# Side-chain chemistry at a nanobody interface with BolA

The site considered here, on a BolA protein from the yeast family Saccharomycetaceae, posed a problem of mixed chemistry. Across its helices and loops, nonpolar residues such as isoleucine and leucine lay among acids, bases and amides. A binder covering such a surface must displace water from all of them and compensate any polar group that it buries.

Target sequence: MRQPLIRNIIRMMSDSVPANKSIEGPIAKAISSKINGNFNELTKFEIYNDSYKHAGHHGMSESDNVTESHFRIELVTDEFKGIPLPKRHRIIFDLLSNEMDKIHALQIKARSQDEEARILAKSK

Starting nanobody: EVQLVESGGGLVQAGESLRLSCAASGSISNILTMGWYRQPPGKQREGVAAIDRGGFTFYAESVKGRFAISKANAKNTVYLQMNSLRPEDTAVYYCKVDLIRSDYWGQGTQVTVSS

Modelled complex:
Amino acid sequence: MRQPLIRNIIRMMSDSVPANKSIEGPIAKAISSKINGNFNELTKFEIYNDSYKHAGHHGMSESDNVTESHFRIELVTDEFKGIPLPKRHRIIFDLLSNEMDKIHALQIKARSQDEEARILAKSK
Amino acid sequence: EVQLVESGGGLVQAGESLRLSCAASGSISNILTMGWYRQPPGKQREGVAAIDRGGFTFYAESVKGRFAISKANAKNTVYLQMNSLRPEDTAVYYCKVDLIRSDYWGQGTQVTVSS
């Protein structure tokens, strides 16, 4: 049975993102909070839940983390200027150590503003 | 450069509490994480607790529920409240601060827990 206004487009639009692609889950929110709280000059931050790409591959039980298992993040900050890429990754992994215990994979793109500008200039 | 001043160590009986303090000074605007390591007698140094710029805390499994890390941002001081102390918590405790480019260690303070 549906309400008279149940065909409201707004409610249907808000429910459309599947859980294994959503960034509204607790792990995605924790990652976002930690990155935003720990970098003062963050000019870009993007997070993607790629768990949907891995559904059914690992023989995971229903009680395992199947909806928030794989993430990609991109961040740009001048705090990375002059810092080698392995060190940037270690800084981020250390900040996210609790979340890393709960997920299977995290891919990181970590750049300084100068590096971001060079990438954008080459793609024109 | 960063200077660290640790305090609060000592000798206590099992079940008692201690509070360690570590004040950071100098070029402190770039501090990312502050925390504590310990070195028990005859063993390797191990991480105990840390707190980052965002206020998120991290604990070794052996101290969860007993130790609490906190900081006073206005003083650039990190605290380790150590409750329900056990003889196996006996160690030299070291303050550590991590900057993006470097890290710094305190001189260490002895904590001894007798049975």

All complexes were modeled, and all binding outcomes were predicted from them rather than measured. Residues are numbered sequentially along each chain, not by an antibody scheme. Each candidate was made from, and compared with, the best design so far, called the parent.

In the starting model, the binder's CDR2 loop hydrogen-bonded to target N38 through D52 and R53. D52 also touched target L95, R53 formed a salt bridge with target E79, and F56 rested against target S33 and K34. In CDR3, I100 lay against target E79, I83 and I91, while R101 touched target I83 and bonded to the backbone of target K81.

## The three loops and the surface around target I91

The G54K/I100G candidate probably bound far less strongly than the starting design. Binder G54 had only grazed target G37 and N38, whereas I100 had supplied both packing and a backbone hydrogen bond to target K87. The candidate could not be placed reliably on the target. Loss of the nonpolar side chain was a plausible cause, but its effect could not be separated from that of the added lysine.

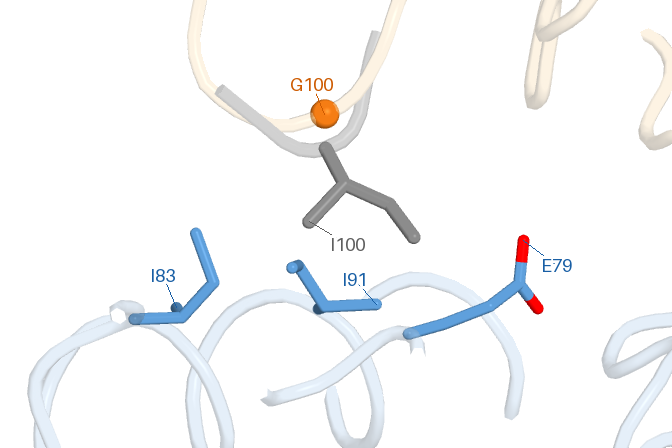
I100G laid onto the parent's pose near target E79, I83 and I91, with the old side chain gray, the new one orange and target residues blue. Each close-up shows one of several predicted models, with close polar atoms joined by dashes; the description keeps to bonds found in a majority of the models.

Together, T33I, F58K and I100L were predicted to favor binding greatly. In CDR1, T33 had made no lasting contact, but I33 reached target L95. Where F58 had merely brushed the surface, K58 formed a salt bridge with target D94 and hydrogen bonds to that residue's backbone and to target S97. L100 kept the isoleucine's packing partners and added target F80, though without the backbone bond to K87. Each new side chain suited its surroundings, and none could be credited alone. This candidate became the parent.

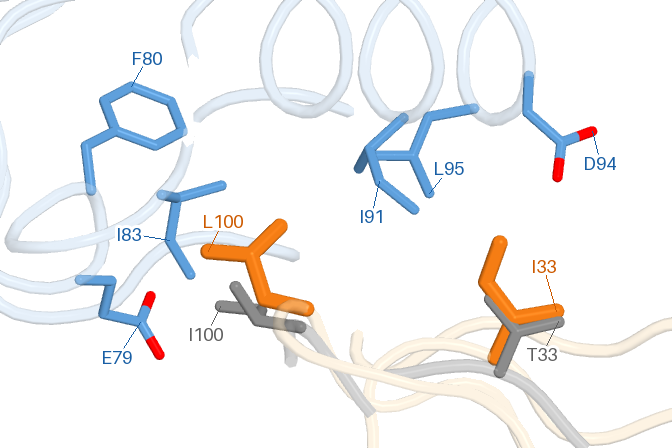
I100L and T33I beside target E79, F80, I83, I91, D94 and L95.

When R101K was made, predicted binding stayed about level. Lysine lay against target I83 as arginine had, suggesting that either long, basic side chain could serve. The parent kept R101.

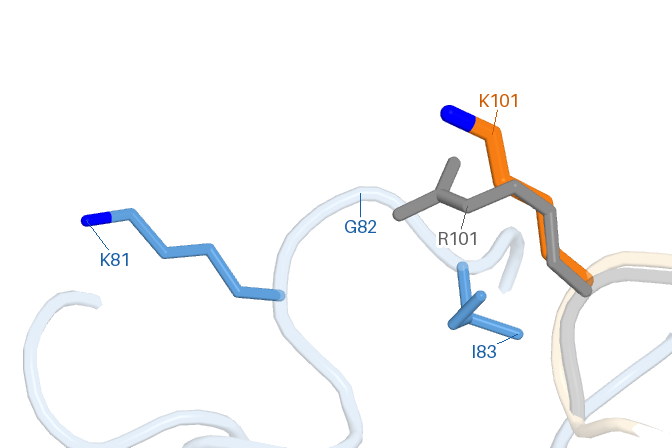
R101K beside target K81, G82 and I83.

The F56Y candidate bound the target worse, according to the prediction. Both rings rested on target S33 and K34, so the contacts did not explain the cost of the added hydroxyl. F56 was retained.

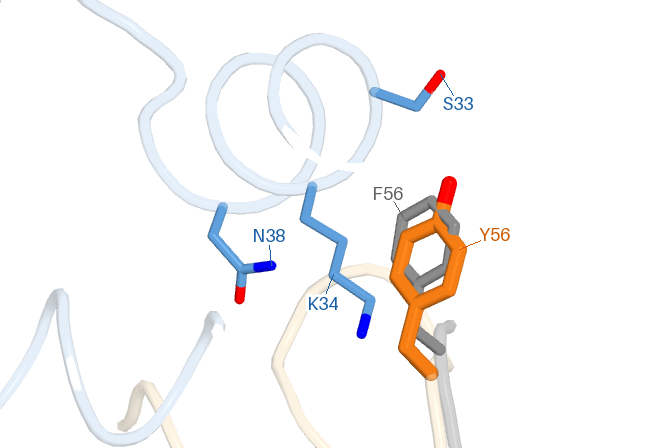
F56Y beside target S33, K34 and N38.

Against the parent, L99T likely won on binding. L99 had scarcely met target K87, whereas T99 hydrogen-bonded to it through the binder's backbone, and binder D103 gained a salt bridge to the same lysine. Since neither contact used the threonine side chain, the benefit may have come from a change in how CDR3 sat. L99T was carried forward.

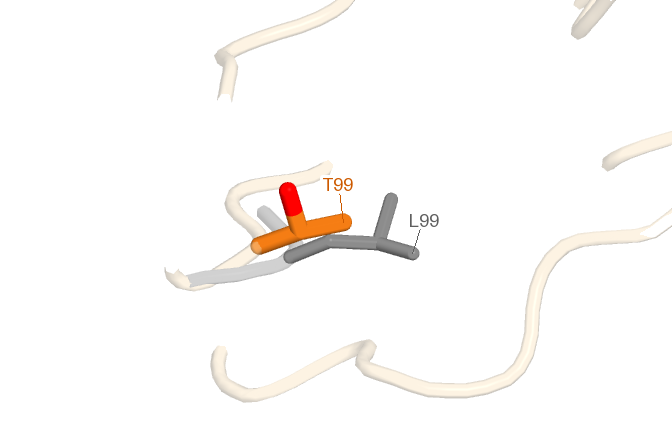
L99T, with no target residue close enough to be drawn.

## CDR1, CDR3 and the helix bearing target D94

I33F appeared to impair modeled binding. In this parent, I33 fitted against target I91, D94 and L95, and phenylalanine kept only D94 and L95. Binder L32 also lost its contact with target N38, and T99 its bond to target K87. The larger ring may have displaced its neighbors, and the substitution was discarded.

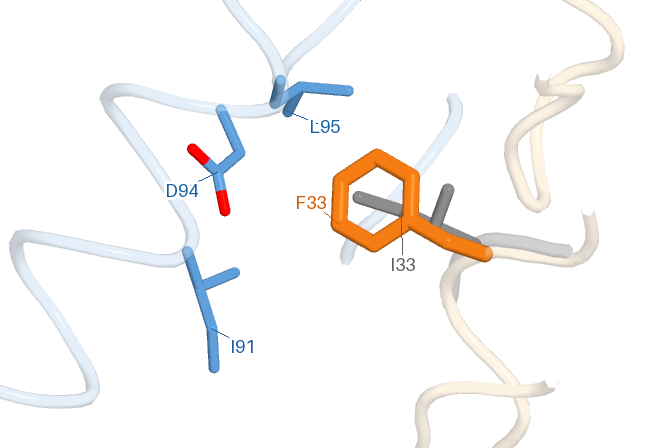
I33F beside target I91, D94 and L95.

The I33L/L100E candidate probably bound far less strongly. No dependable complex emerged to compare with the parent, in which I33 met the helix and L100 met target E79, F80 and I83. Glutamate would have brought a negative charge to a largely nonpolar patch beside an acid, although a contribution from I33L could not be excluded. Neither substitution was kept.

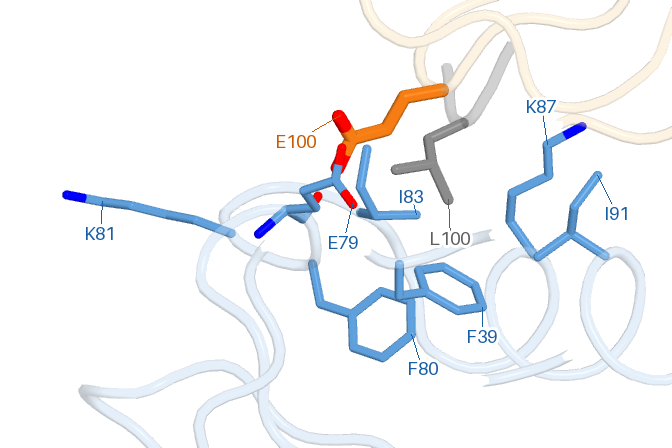
L100E laid onto the parent's pose near target E79, F80, I83, K87 and I91.

I33N was predicted to disfavor binding. Asparagine made no persistent contact in place of the isoleucine's packing. Binder L32 also parted from target N38, and D52 lost its hydrogen bond to target N38 and its contact with L95. Taken with I33F, this suggested that the position needed a side chain both nonpolar and moderate in size. I33 remained.

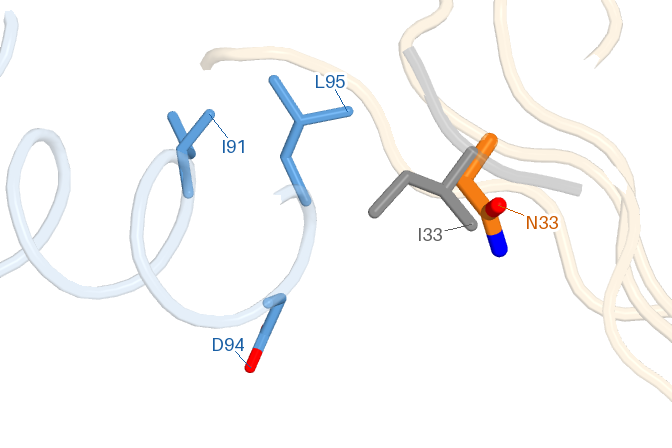
I33N beside target I91, D94 and L95.

When L32F and D98E were made together, predicted binding rose. F32 preserved the leucine's contacts with target N38 and I91 and extended to target F39. Binder E98 lay against target D94, while remaining, like the aspartate before it, a negative charge close to another.

Elsewhere, binder G54 gained a backbone-to-backbone hydrogen bond with target G37, L100 reached target I91, and the R101 backbone bonded to target K87. In exchange, binder I33 left target I91, and T99 and D103 lost their links to target K87. Broader packing may have outweighed these losses, but neither substitution was tested alone. Both entered the parent.

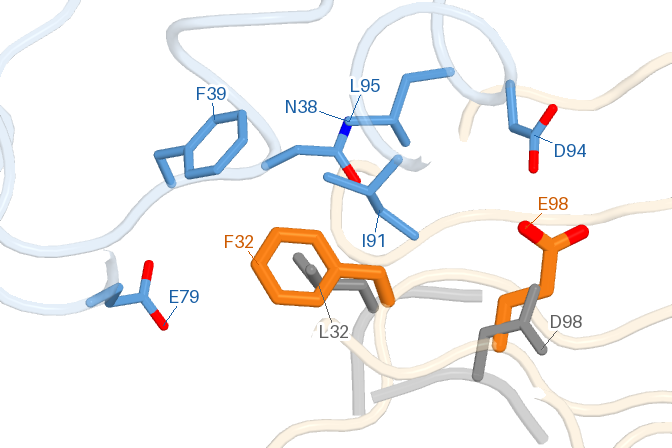
L32F and D98E beside target N38, F39, E79, I91, D94 and L95.

## CDR2 and CDR3 across the site

The G54A/F56Y candidate bound about equally, by prediction, and was not adopted. A54 touched target G37 in place of the glycine's backbone hydrogen bond, and Y56 stayed on target S33 and K34, while binder F32 lost contact with target N38. There seemed to be room for a methyl group at position 54.

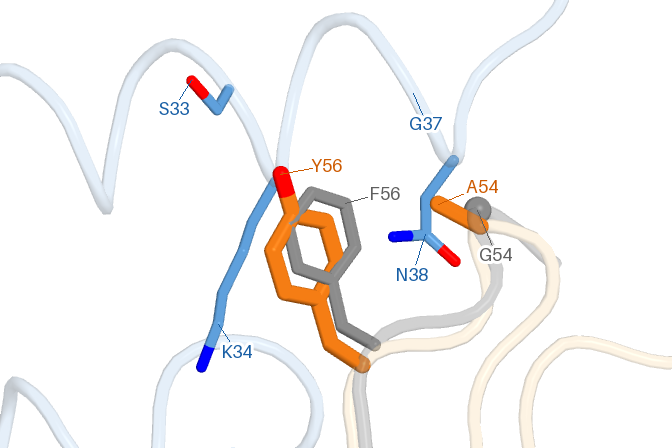
F56Y and G54A beside target S33, K34, G37 and N38.

Against the parent, G54Y/K58L/L100A likely lost on binding by a wide margin, and it yielded no credible bound arrangement. In the parent, G54 bonded to target G37, K58 to target S97, and L100 lay among target E79, F80, I83 and I91. Added bulk at the first position, loss of the amine at the second or truncation at the third could each have contributed. The parent was unchanged.

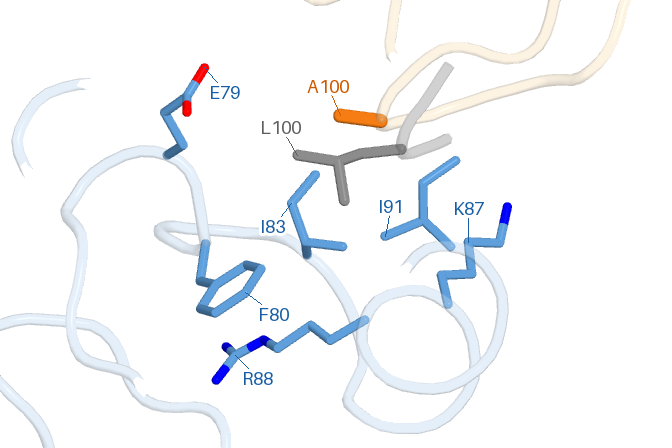
L100A laid onto the parent's pose near target E79, F80, I83 and I91.

K58Q had a roughly neutral influence on predicted binding. Glutamine replaced the lysine's hydrogen bond to target S97 with bonds to the backbone of target D94, S97 and N98, and lay against the latter two. Meanwhile, binder F32 lost target N38 and G54 lost its bond to target G37. A positive charge thus seemed dispensable here when another polar group took its place, but K58 was kept.

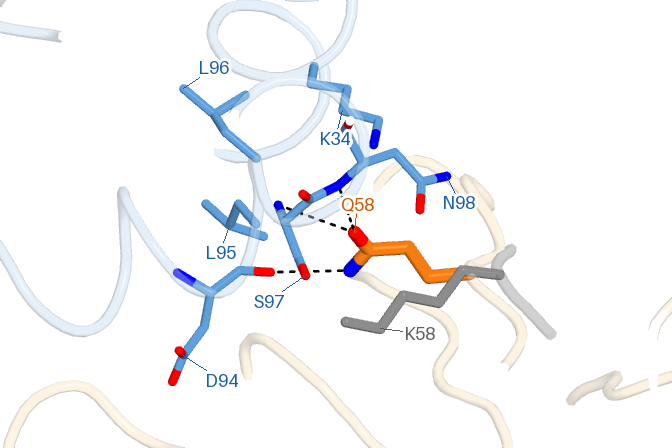
K58Q beside target D94, L95, S97 and N98.

With D52Y and E98V, predicted binding went down. D52 had engaged target N38 and L95, whereas tyrosine left N38, hydrogen-bonded to target D94 and lay against D94 and L95. Valine removed the binder's acid from beside target D94 but only skimmed target K87 and I91.

New polar contacts linked binder G54 to target N38, K58 to target D94 and T99 to target K87. However, binder I33 lost target L95, L100 lost target F80, and G54 lost its bond to target G37. The new bonds apparently did not repay these losses, and the pair was rejected.

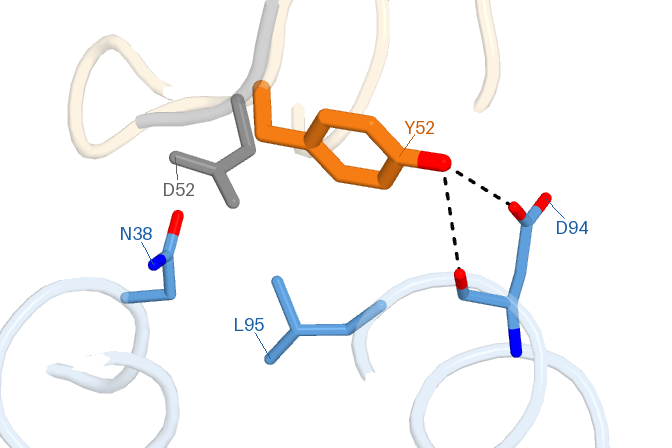
D52Y beside target N38, D94 and L95.

D52N appeared to impair modeled binding severely. Asparagine, similar in shape but uncharged, still bonded to target N38 yet no longer touched target L95. Binder I33 also lost target D94 and L95, and the G54 backbone switched from target G37 to N38. The carboxylate may therefore have helped to seat the neighboring loop against the helix, consistent with I33 leaving L95 in the tyrosine candidate too. D52 was retained.

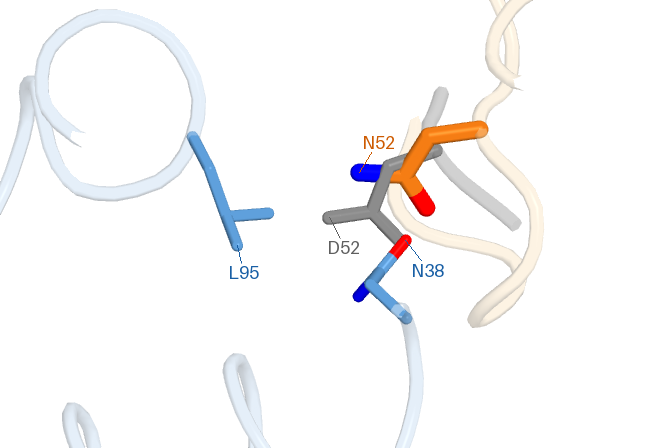
D52N beside target N38 and L95.

The L100D candidate probably bound far less strongly. Leucine had nestled among target E79, F80, I83 and I91, and with aspartate no convincing complex was obtained. This single substitution isolated position 100, where the likely costs were lost nonpolar contact and a charge buried near target E79. A need for nonpolar bulk also fitted the candidates carrying glycine, glutamate or alanine there. L100 stayed.

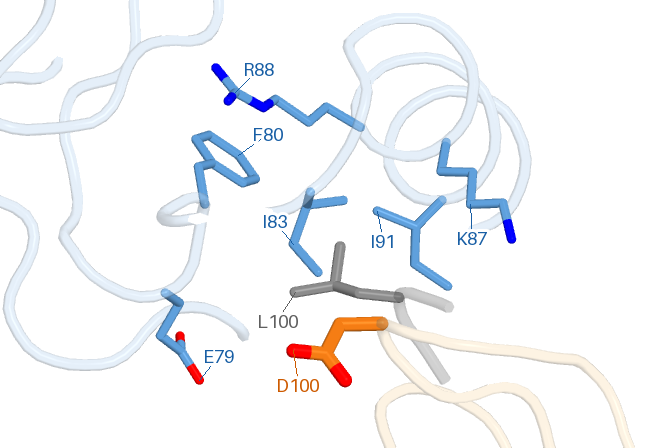
L100D laid onto the parent's pose near target E79, F80, I83, K87 and I91.

## The CDR2 turn beside target S33 to G37

The F56Y candidate, made from the current parent, probably bound about equally well. Tyrosine again preserved the ring's contacts with target S33 and K34. Its earlier penalty did not recur, a difference that those contacts left unexplained, and F56 was kept.

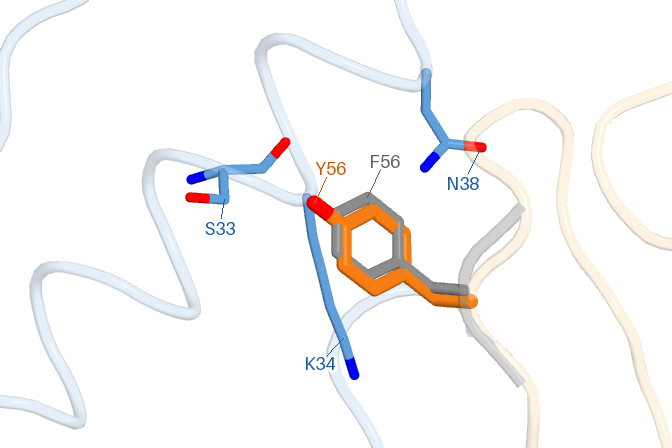
F56Y beside target S33, K34 and N38.

Against the parent, G54A/F56Y/S102G likely tied on binding. A54 again traded a backbone bond for packing against target G37, Y56 kept the ring's partners, and binder F32 lost target N38. Binder position 102 made no sustained contact as either serine or glycine, which may explain its tolerance. None of these substitutions was carried forward.

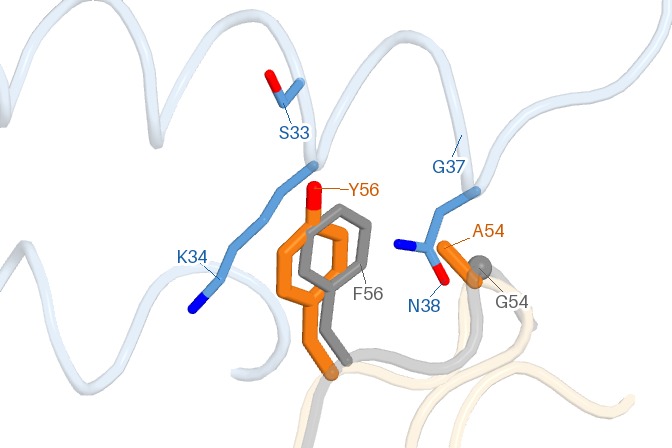
F56Y and G54A beside target S33, K34, G37 and N38.

G54A, G55D and F56Y together appeared to have little effect on modeled binding. A54 and Y56 behaved as before, with the same loss of contact between binder F32 and target N38. Position 55 did not steadily engage the target as glycine or aspartate, and the parent stood.

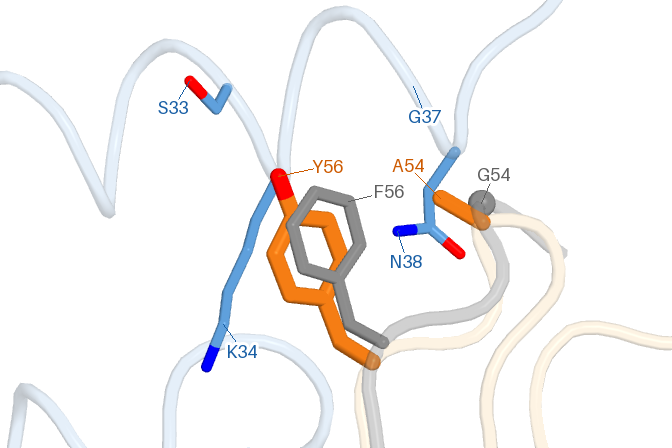
F56Y and G54A near target S33, K34, G37 and N38.

The G55D candidate probably bound about as strongly as the parent. Aspartate, like glycine, found no regular partner on the target. The backbone bond between binder G54 and target G37 disappeared without evident cost, as it had with K58Q, suggesting that it was not essential. G55 was retained.

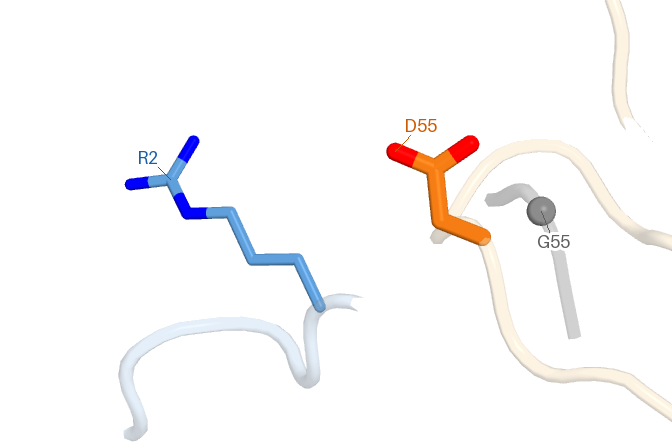
G55D shown with target R2.

## The interface as a whole

The best design carried L32F, T33I, F58K, D98E, L99T and I100L. It was predicted to bind far better than the starting nanobody, and its interface was modeled with confidence.

Final sequence: EVQLVESGGGLVQAGESLRLSCAASGSISNIFIMGWYRQPPGKQREGVAAIDRGGFTKYAESVKGRFAISKANAKNTVYLQMNSLRPEDTAVYYCKVETLRSDYWGQGTQVTVSS

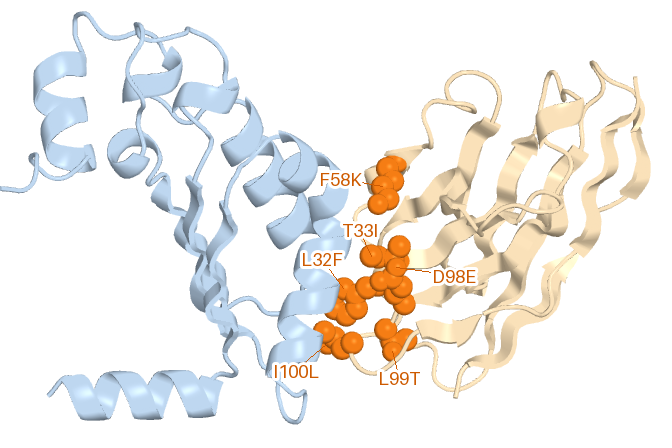
The whole final complex, with the target pale blue, the binder pale orange and side chains that differ from the start as orange spheres.

The predictions favored nonpolar packing supported by specific polar contacts. Binder position 100 called for a substantial aliphatic side chain, such as leucine, against target F80, I83 and I91. Position 33 suited isoleucine against target D94 and L95, and position 52 suited aspartate at target N38 and L95. Beside it, binder R53 engaged target N38 and E79, although it was never varied. Threonine was preferred to leucine at binder position 99, while F32 and E98 were favored as a pair.

The models allowed more latitude elsewhere in the binder: lysine or glutamine at 58, arginine or lysine at 101, and the small changes tried at 54, 55 and 102. At 56, tyrosine never improved on phenylalanine against target S33 and K34. The predictions argued against an aromatic ring or a polar amide at 33, against replacing D52 even with asparagine, and against an acid at 100. Very small residues at 100 and large ones at 54 also warranted caution, although they were tested only in combination.